User: This site on Sharpea flavodoxin combines a helix bearing greasy side chains and arginines with loops offering backbone hydrogen bonds. How can a minibinder cover the nonpolar surface while satisfying the polar groups?

Target: MKEKIAIVYFSHTGNTKQAAKKLQREVGGDLIEIRKRRPYRSSQRMMVIRAILDRLSGSLPALSEIPHIKDYDKVYLGFPIWCGRCPQIIISFAKLSDLYTGTIIPFYTSGGSLAGNSQAKLQRIYKHACVEEPINMNKKTQ

Starting binder: DLEAERREFVELMREQPPEVLEKFREVLLRVHRLRGGEDEDEDTELFRPENLKDEEGRERAFDVYVEFYSDPAASAFFGFNQ

Structure prediction before any mutation:
């Protein structure tokens, strides 16, 4: 039986996008990028503090388009680690797709940080799916 | 343009409720500890809500944020270059 696989990811500087492409070569599936509807317009330094404050206030960025994942058996969900866990746009996607019943396999890139409580946070949202342990996709694990 | 960033920062801090400012201070303190700093830090104290009530306090806090942002340990923790 052939599994239908999606690789859904958010990437800011391209590192997670490259990890998603590498994963696609290994497992196949449809490659789907998540983007903010309204990109940050501030300087890099000011974008960083705005993103942190969004996380701390619980603000949820809007997506430009919502990937439809209900017909996939398995969804790899990719993101960079920002301030110790997945970015708020991933939480936005999760809440908009929370009726998904298949398997969610998070994967991440970072400068050295681990995924923190990302798995638990995603599992709390995806009440009907199985959220597996996040895959570390960094080129160097050390 | 640093002055444009300072004005944006000052306004952004003014817009935040105290509970968000306290959480942000905790993020900065966590970065300070990752650099091998002590449990206390005068610079992160500038981010207590009472120190951000007026524009002068917010301007001083901007200088601290710029220094924190420039630190390689902070960059690794923030992760926004990923």
């Amino acid at each position: 039986m052939k599994e239908k696989i999606a690789i859904v990811y958010f990437s800011h500087t391209g590192n997670t996008k490259q990890a998603a492409k590498k994963l696609q070569r290994e497992v196949g599936g449809d490659l789907i990028e998540i983007r903010k509807r309204r990109p940050y317009r501030s300087s890099q330094r000011m974008m960083v503090i705005r993103a942190i404050l969004d996380r701390l206030s619980g603000s949820l960025p809007a997506l430009s388009e919502i990937p439809h994942i209900k017909d996939y058996d398995k969804v790899y969900l990719g993101f960079p680690i920002w301030c110790g866990r997945c970015p708020q746009i991933i939480i936005s996607f999760a809440k908009l797709s929370d009726l998904y019943t298949g398997t969610i396999i998070p994967f991440y890139t970072s400068g050295g940080s681990l995924a923190g409580n990302s798995q638990a946070k995603l599992q709390r949202i995806y009440k009907h799916a199985c959220v597996e342990e996040p895959i570390n996709m960094n080129k160097k694990t050390q | 343009d640093l002055e444009a960033e300072r004005r944006e920062f000052v306004e952004l801090m003014r817009e935040q409720p105290p509970e968000v400012l306290e959480k942000f201070r905790e993020v900065l303190l966590r970065v300070h500890r990752l650099r091998g700093g002590e449990d206390e830090d005068e610079d992160t104290e500038l981010f207590r809500p009472e120190n951000l009530k007026d524009e002068e306090g917010r301007e001083r806090a901007f200088d601290v944020y710029v220094e924190f942002y420039s630190d390689p340990a902070a960059s690794a923790f923030f992760g926004f270059n990923q």

Reply: Each round tests replacements in the binder against the current lead, the best design so far. All structures and binding effects here are computed predictions, not measurements.

User: Will Glu5 to Ala, Glu8 to Ala and Tyr65 to Phe let the binder engage more strongly?

Reply: No, far less strongly, the prediction says. The glutamates lose salt bridges to target Arg45 and Arg50 and hydrogen bonds to target Ser43 and Ser42. Phe65 lacks the hydroxyl that bonds to the target's Arg45 backbone. Any of these losses could contribute.

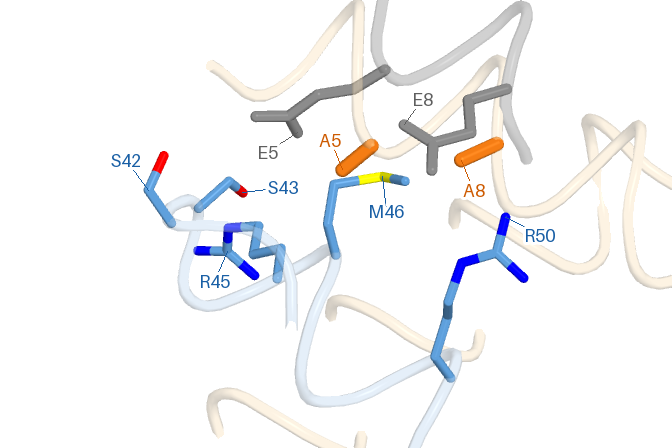
Glu5 to Ala and Glu8 to Ala, old side chains gray and new orange, with target Ser42, Ser43, Arg45, Met46 and Arg50 in blue. Only one of the repeated predictions is pictured each time, with dashes for its possible hydrogen bonds; the text counts only contacts that most of the models share.

User: Would it bind better or worse after Arg30 to Glu?

Reply: Better, as modelled, and this becomes the current lead. Neither residue keeps a contact with the target, so contacts don't explain the gain.

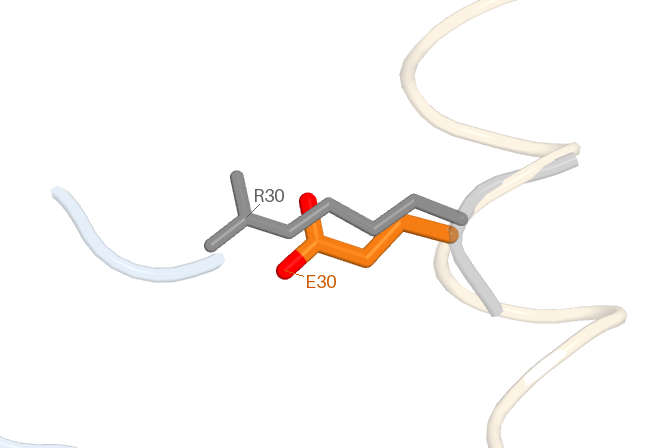
Arg30 to Glu, with no target residue near enough to draw.

User: Is Lys23 to Asp predicted to improve on the current lead?

Reply: No, it is roughly equal, so Lys23 stays. Both side chains rest against target Leu56, suggesting that this contact tolerates either charge.

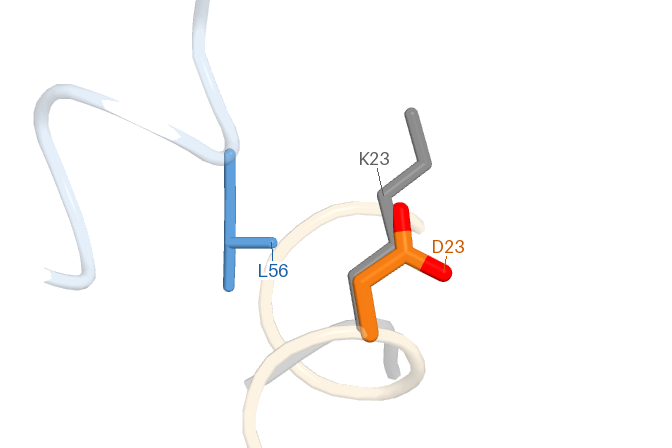
Lys23 to Asp beside target Leu56.

User: Would adopting Ala76 to Phe improve our hit?

Reply: No, it is a predicted setback. Alanine grazes target Gly111 and Ser113. The ring settles against that glycine, but neighbouring binder Phe77 loses its backbone hydrogen bond to target Cys83, perhaps displaced by the added bulk.

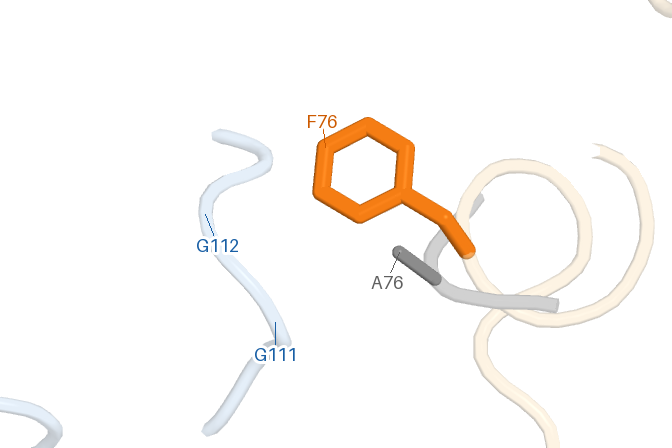
Ala76 to Phe beside target Gly111 and Gly112.

User: With Glu5 to Gly, Phe77 to Val and Phe80 to Thr, is binding tightened or loosened?

Reply: Loosened, by the look of the prediction. Gly5 cannot form the salt bridge to target Arg45, Val77 loses the backbone bond to target Cys83, and Thr80 no longer reaches target Met47 and Ala51. The smaller side chains probably leave the site less well covered.

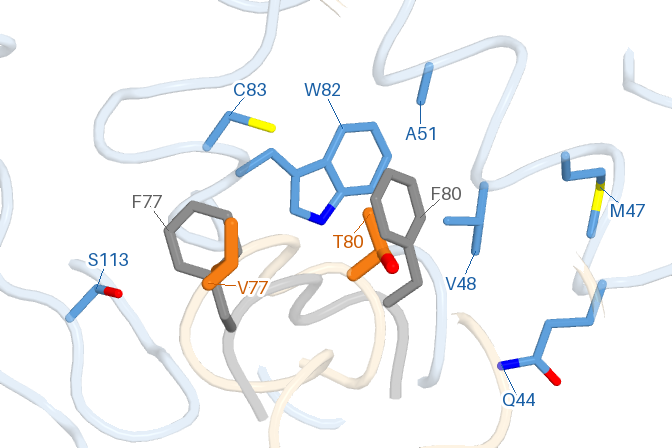
Phe80 to Thr and Phe77 to Val near target Met47, Val48, Trp82 and Cys83.

User: Will Ala76 to Thr make the binder engage more strongly?

Reply: No, about as strongly in the model, so Ala76 remains. Threonine fits against target Gly111 and Gly112, but closer contact with this loop brings no evident benefit.

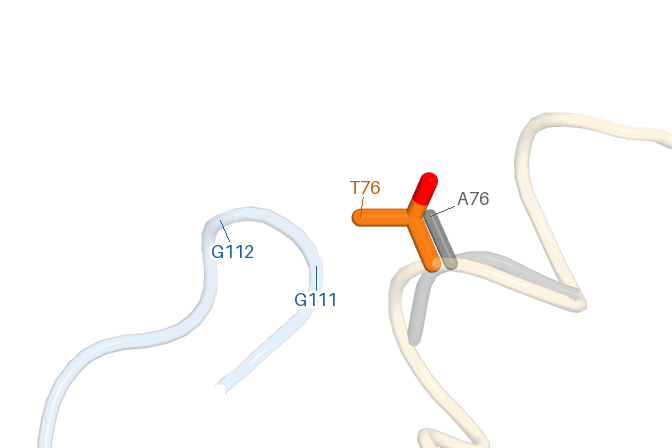
Ala76 to Thr beside target Gly111 and Gly112.

User: Is binding better or worse after Glu8 to Met, Tyr65 to Gln and Phe77 to Ala?

Reply: Worse, as computed. Neutral Met8 gives up the salt bridge to target Arg50. Gln65 still touches target Ile49 but misses the hydrogen bond to target Arg45, and Ala77 lets go of target Cys83. The damage may be spread across the interface.

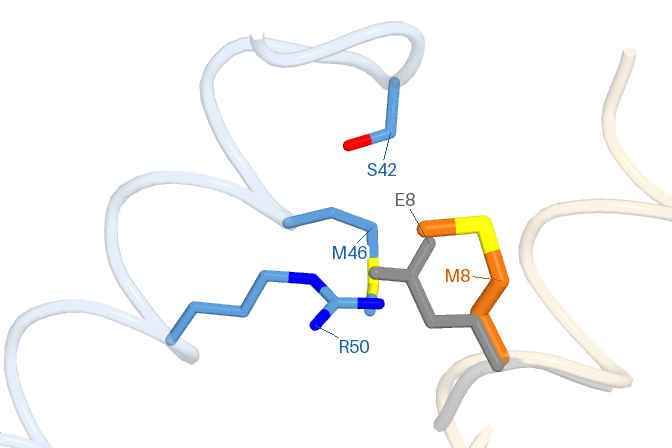
Glu8 to Met near target Ser42, Met46 and Arg50, with the old binder overlaid on the new pose.

User: Are Val20 to Met, Tyr69 to Ile and Gly79 to Trp together a predicted improvement?

Reply: No, a large step backward. Met20 adds contact with target Leu53 and Leu56, while Ile69 loses target Val48. Trp79 lies against target Val48 and Trp82 but forfeits glycine's backbone hydrogen bond to the latter. The extra nonpolar contact apparently cannot offset the losses.

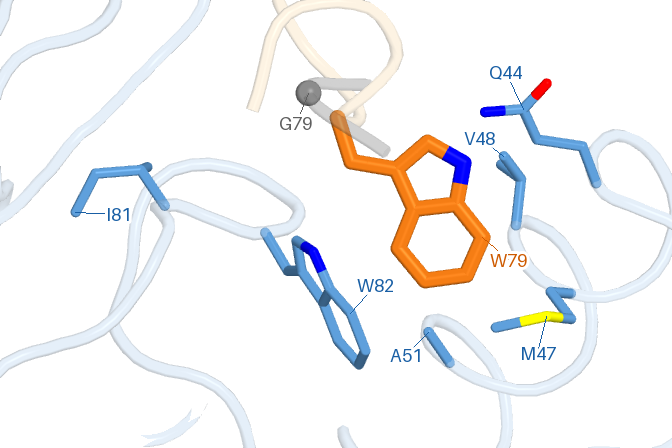
Gly79 to Trp near target Val48, Ile81 and Trp82.

User: Would taking Tyr65 to Phe, Gly79 to Gln and Phe80 to Gln improve our hit?

Reply: No, a major setback is expected. Phe65 drops the hydrogen bond to target Arg45, and Gln79 the one to target Trp82. Polar Gln80 leaves target Met47 and Ala51. Binder Phe77 and Phe78 also lose their backbone bonds to target Cys83, suggesting that this whole stretch sits differently.

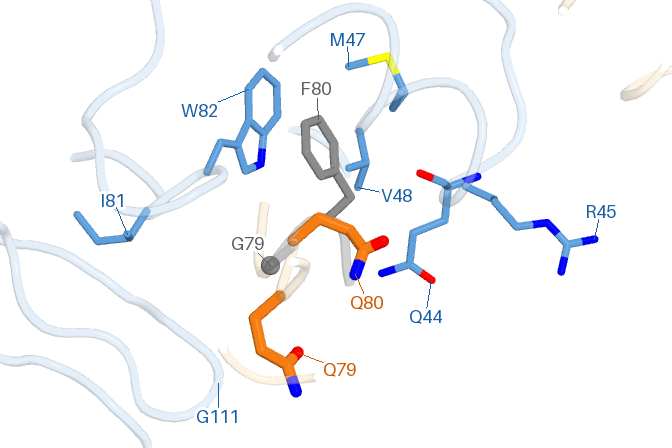
Phe80 to Gln and Gly79 to Gln near target Gln44, Val48, Trp82 and Gly111.

User: Do Leu2 to Ile, Phe78 to Met and Gly79 to Arg tighten or loosen binding?

Reply: They loosen it greatly, in the prediction. Binder position 2 only brushes target Arg45 either way. Met78 keeps target Val48 but loses target Ile52 and Cys83, and Arg79 lacks the backbone bond to target Trp82. These two replacements seem the likelier causes.

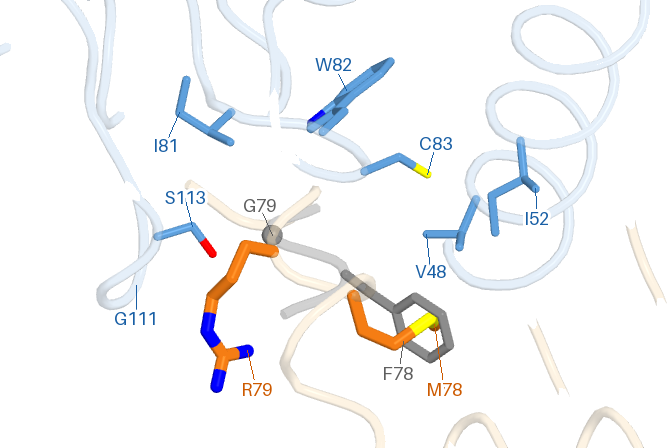
Phe78 to Met and Gly79 to Arg near target Val48, Ile52, Trp82 and Cys83.

User: Will Lys23 to His, Phe78 to His and Phe80 to Val strengthen engagement?

Reply: No, modelled binding is much weaker. His23 still meets target Leu56, but His78 only skims target Val48 and Cys83, and Val80 loses target Gln44 and Ala51. This largely greasy patch plausibly prefers phenylalanine to a polar ring or a short branch.

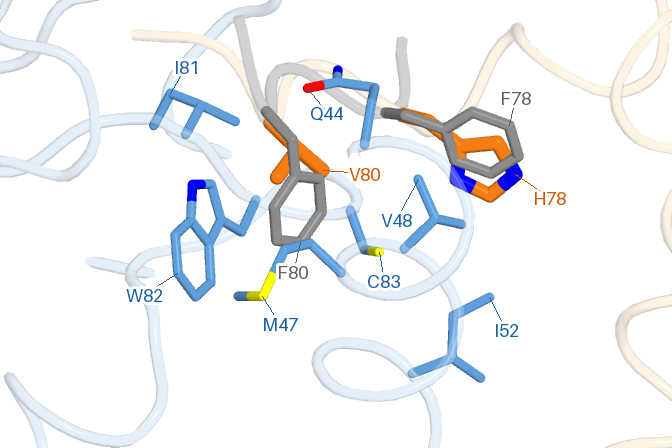
Phe80 to Val and Phe78 to His near target Val48, Ile52, Trp82 and Cys83.

User: Would it bind better or worse after Lys23 to Phe, Phe62 to Ile and Tyr65 to Asp?

Reply: Far worse, as predicted, and the binder shifts position. Its residue 23 moves from target Leu56 to Val48, Ile62 loses a faint touch on target Met46, and Asp65 holds neither target Arg45 nor Ile49. A short carboxylate is probably a poor substitute for tyrosine's ring and reach.

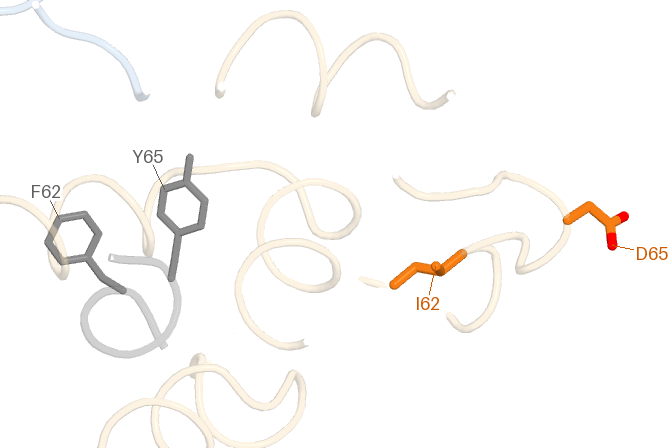
Tyr65 to Asp and Phe62 to Ile, with the old binder overlaid on the new pose and no target residue near enough to draw.

User: Is Ala76 to Glu predicted to be an improvement?

Reply: No, roughly equal, and it is not kept. Glutamate leans on target Gly111, which alanine only grazes, but its charge finds no partner.

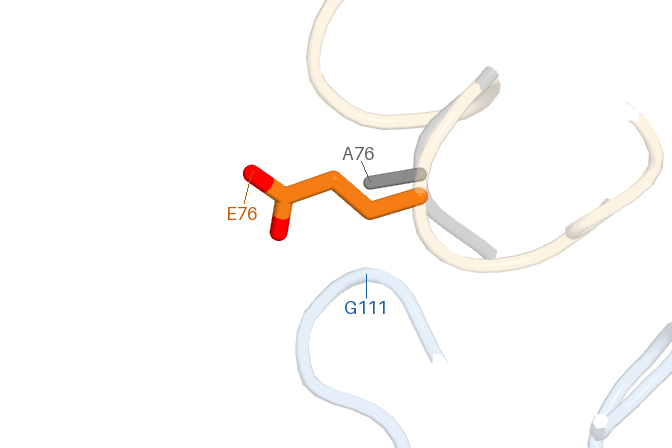
Ala76 to Glu beside target Gly111.

User: Would adopting Val20 to Ile, Leu34 to Ala and Glu67 to Lys improve our hit?

Reply: Yes, a predicted improvement, and all three join the current lead. Binder residue 20 trades target Ser57 for Leu56, a more natural partner for a hydrocarbon side chain. Binder positions 34 and 67 make no lasting target contact before or after, though either could contribute indirectly.

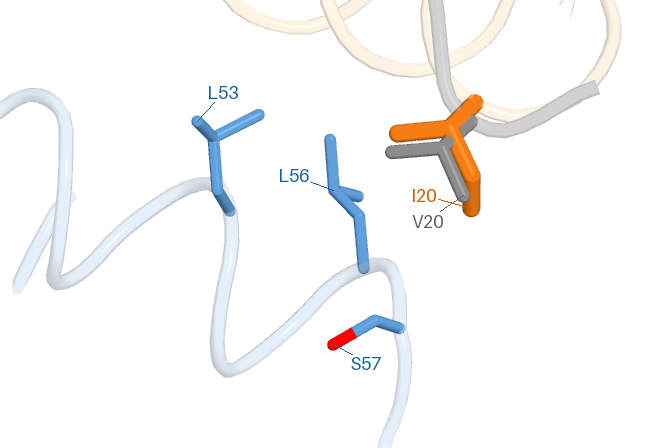
Val20 to Ile near target Leu53, Leu56 and Ser57.

User: With Lys23 to Arg, Leu28 to Met and Ser75 to Asn, is binding tightened or loosened?

Reply: Tightened, going by the model, so these are carried forward. Arg23 keeps lysine's contact with target Leu56 and adds a hydrogen bond to its backbone. Met28 just reaches target Ile52, while binder position 75 stays off the target. The new bond may help, but this round doesn't isolate it.

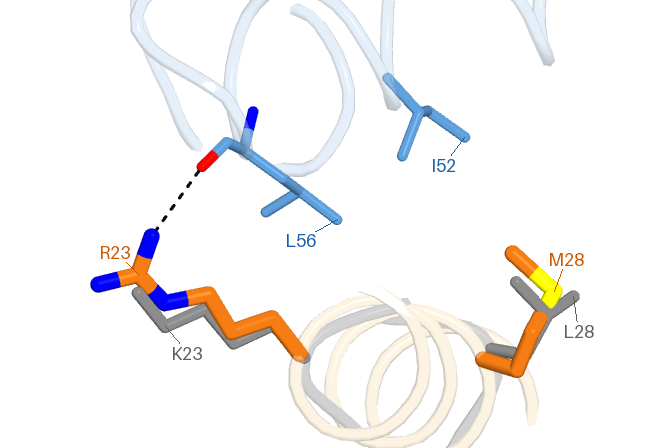
Lys23 to Arg and Leu28 to Met near target Ile52 and Leu56.

User: Will Tyr65 to Phe, Ala76 to Phe and Gly79 to Gln let it engage more strongly?

Reply: No, far less strongly, as computed. Phe76 moves from target Gly111 to Ser113, and Gln79 meets that glycine instead. Hydrogen bonds from binder positions 65, 77 and 79 to target Arg45, Cys83 and Trp82 disappear, which probably outweighs the new contacts.

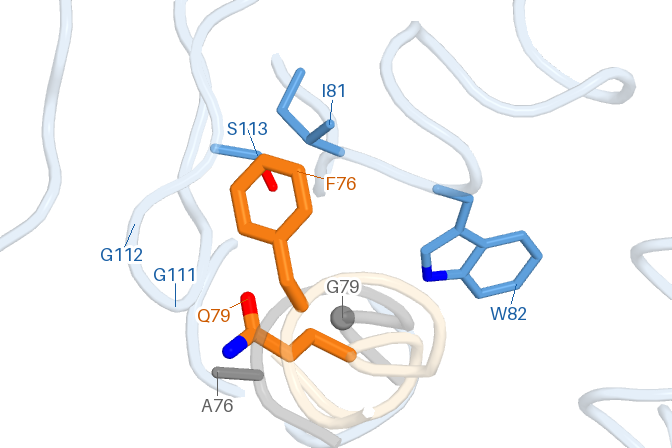
Gly79 to Gln and Ala76 to Phe near target Trp82, Gly111 and Ser113.

User: Would it bind better or worse after Leu2 to Gly?

Reply: Neither, predicted binding is similar, so Leu2 stays. Both residues scarcely reach target Arg45, so there seems little to lose.

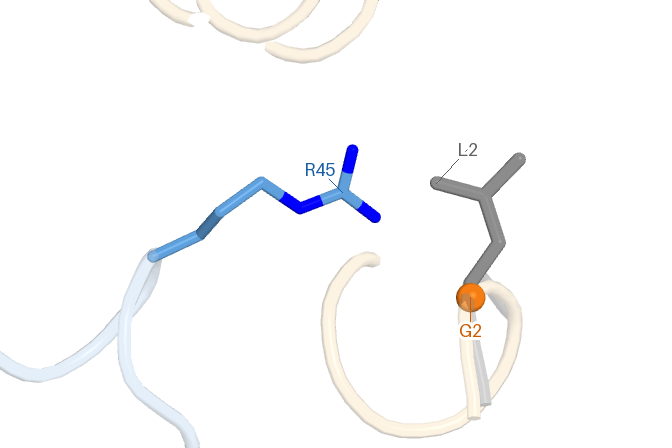
Leu2 to Gly near target Arg45.

User: Which design comes out best?

Reply: The one carrying Val20 to Ile, Lys23 to Arg, Leu28 to Met, Arg30 to Glu, Leu34 to Ala, Glu67 to Lys and Ser75 to Asn. It is predicted to bind far better than the starting design, with a confidently modelled interface.

Its sequence: DLEAERREFVELMREQPPEILERFREVMLEVHRARGGEDEDEDTELFRPENLKDEEGRERAFDVYVKFYSDPAANAFFGFNQ

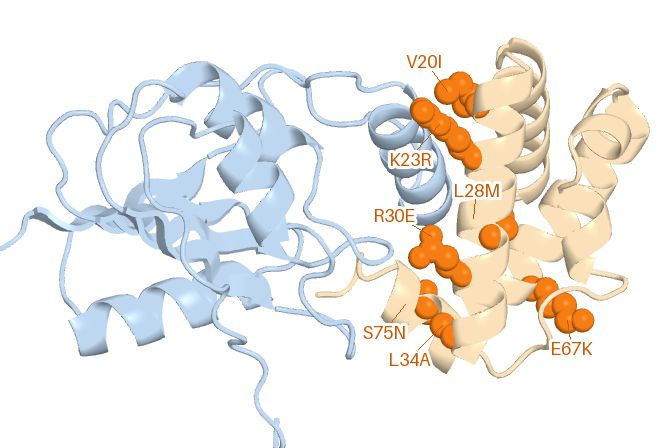
The whole final complex, target pale blue and binder pale orange, with changed side chains as orange spheres.

User: What does this target want from a binder?

Reply: The predictions favor a nonpolar core secured by polar bonds. Binder Phe9, Phe24 and Val27 cover the target helix from Met46 to Leu56, while binder Phe78 and Phe80 supply rings around target Val48. Binder Glu5 and Glu8 pair with target Arg45 and Arg50, and binder Tyr65 offers both a ring and a hydroxyl. The binder's backbone at Phe77, Phe78 and Gly79 bonds to target Cys83 and Trp82. Beside target Leu56, the favored design has the binder's hydrophobic Ile20 and hydrogen-bonding Arg23.

The predictions also favor Glu over Arg at binder position 30, for unexplained reasons. They argue against Phe at 76, removing the acids at 5 and 8, replacing Tyr65 or Gly79, and shrinking the rings at 77, 78 and 80. Apart from Phe76, these warnings rest on combined replacements, so each position's share remains uncertain.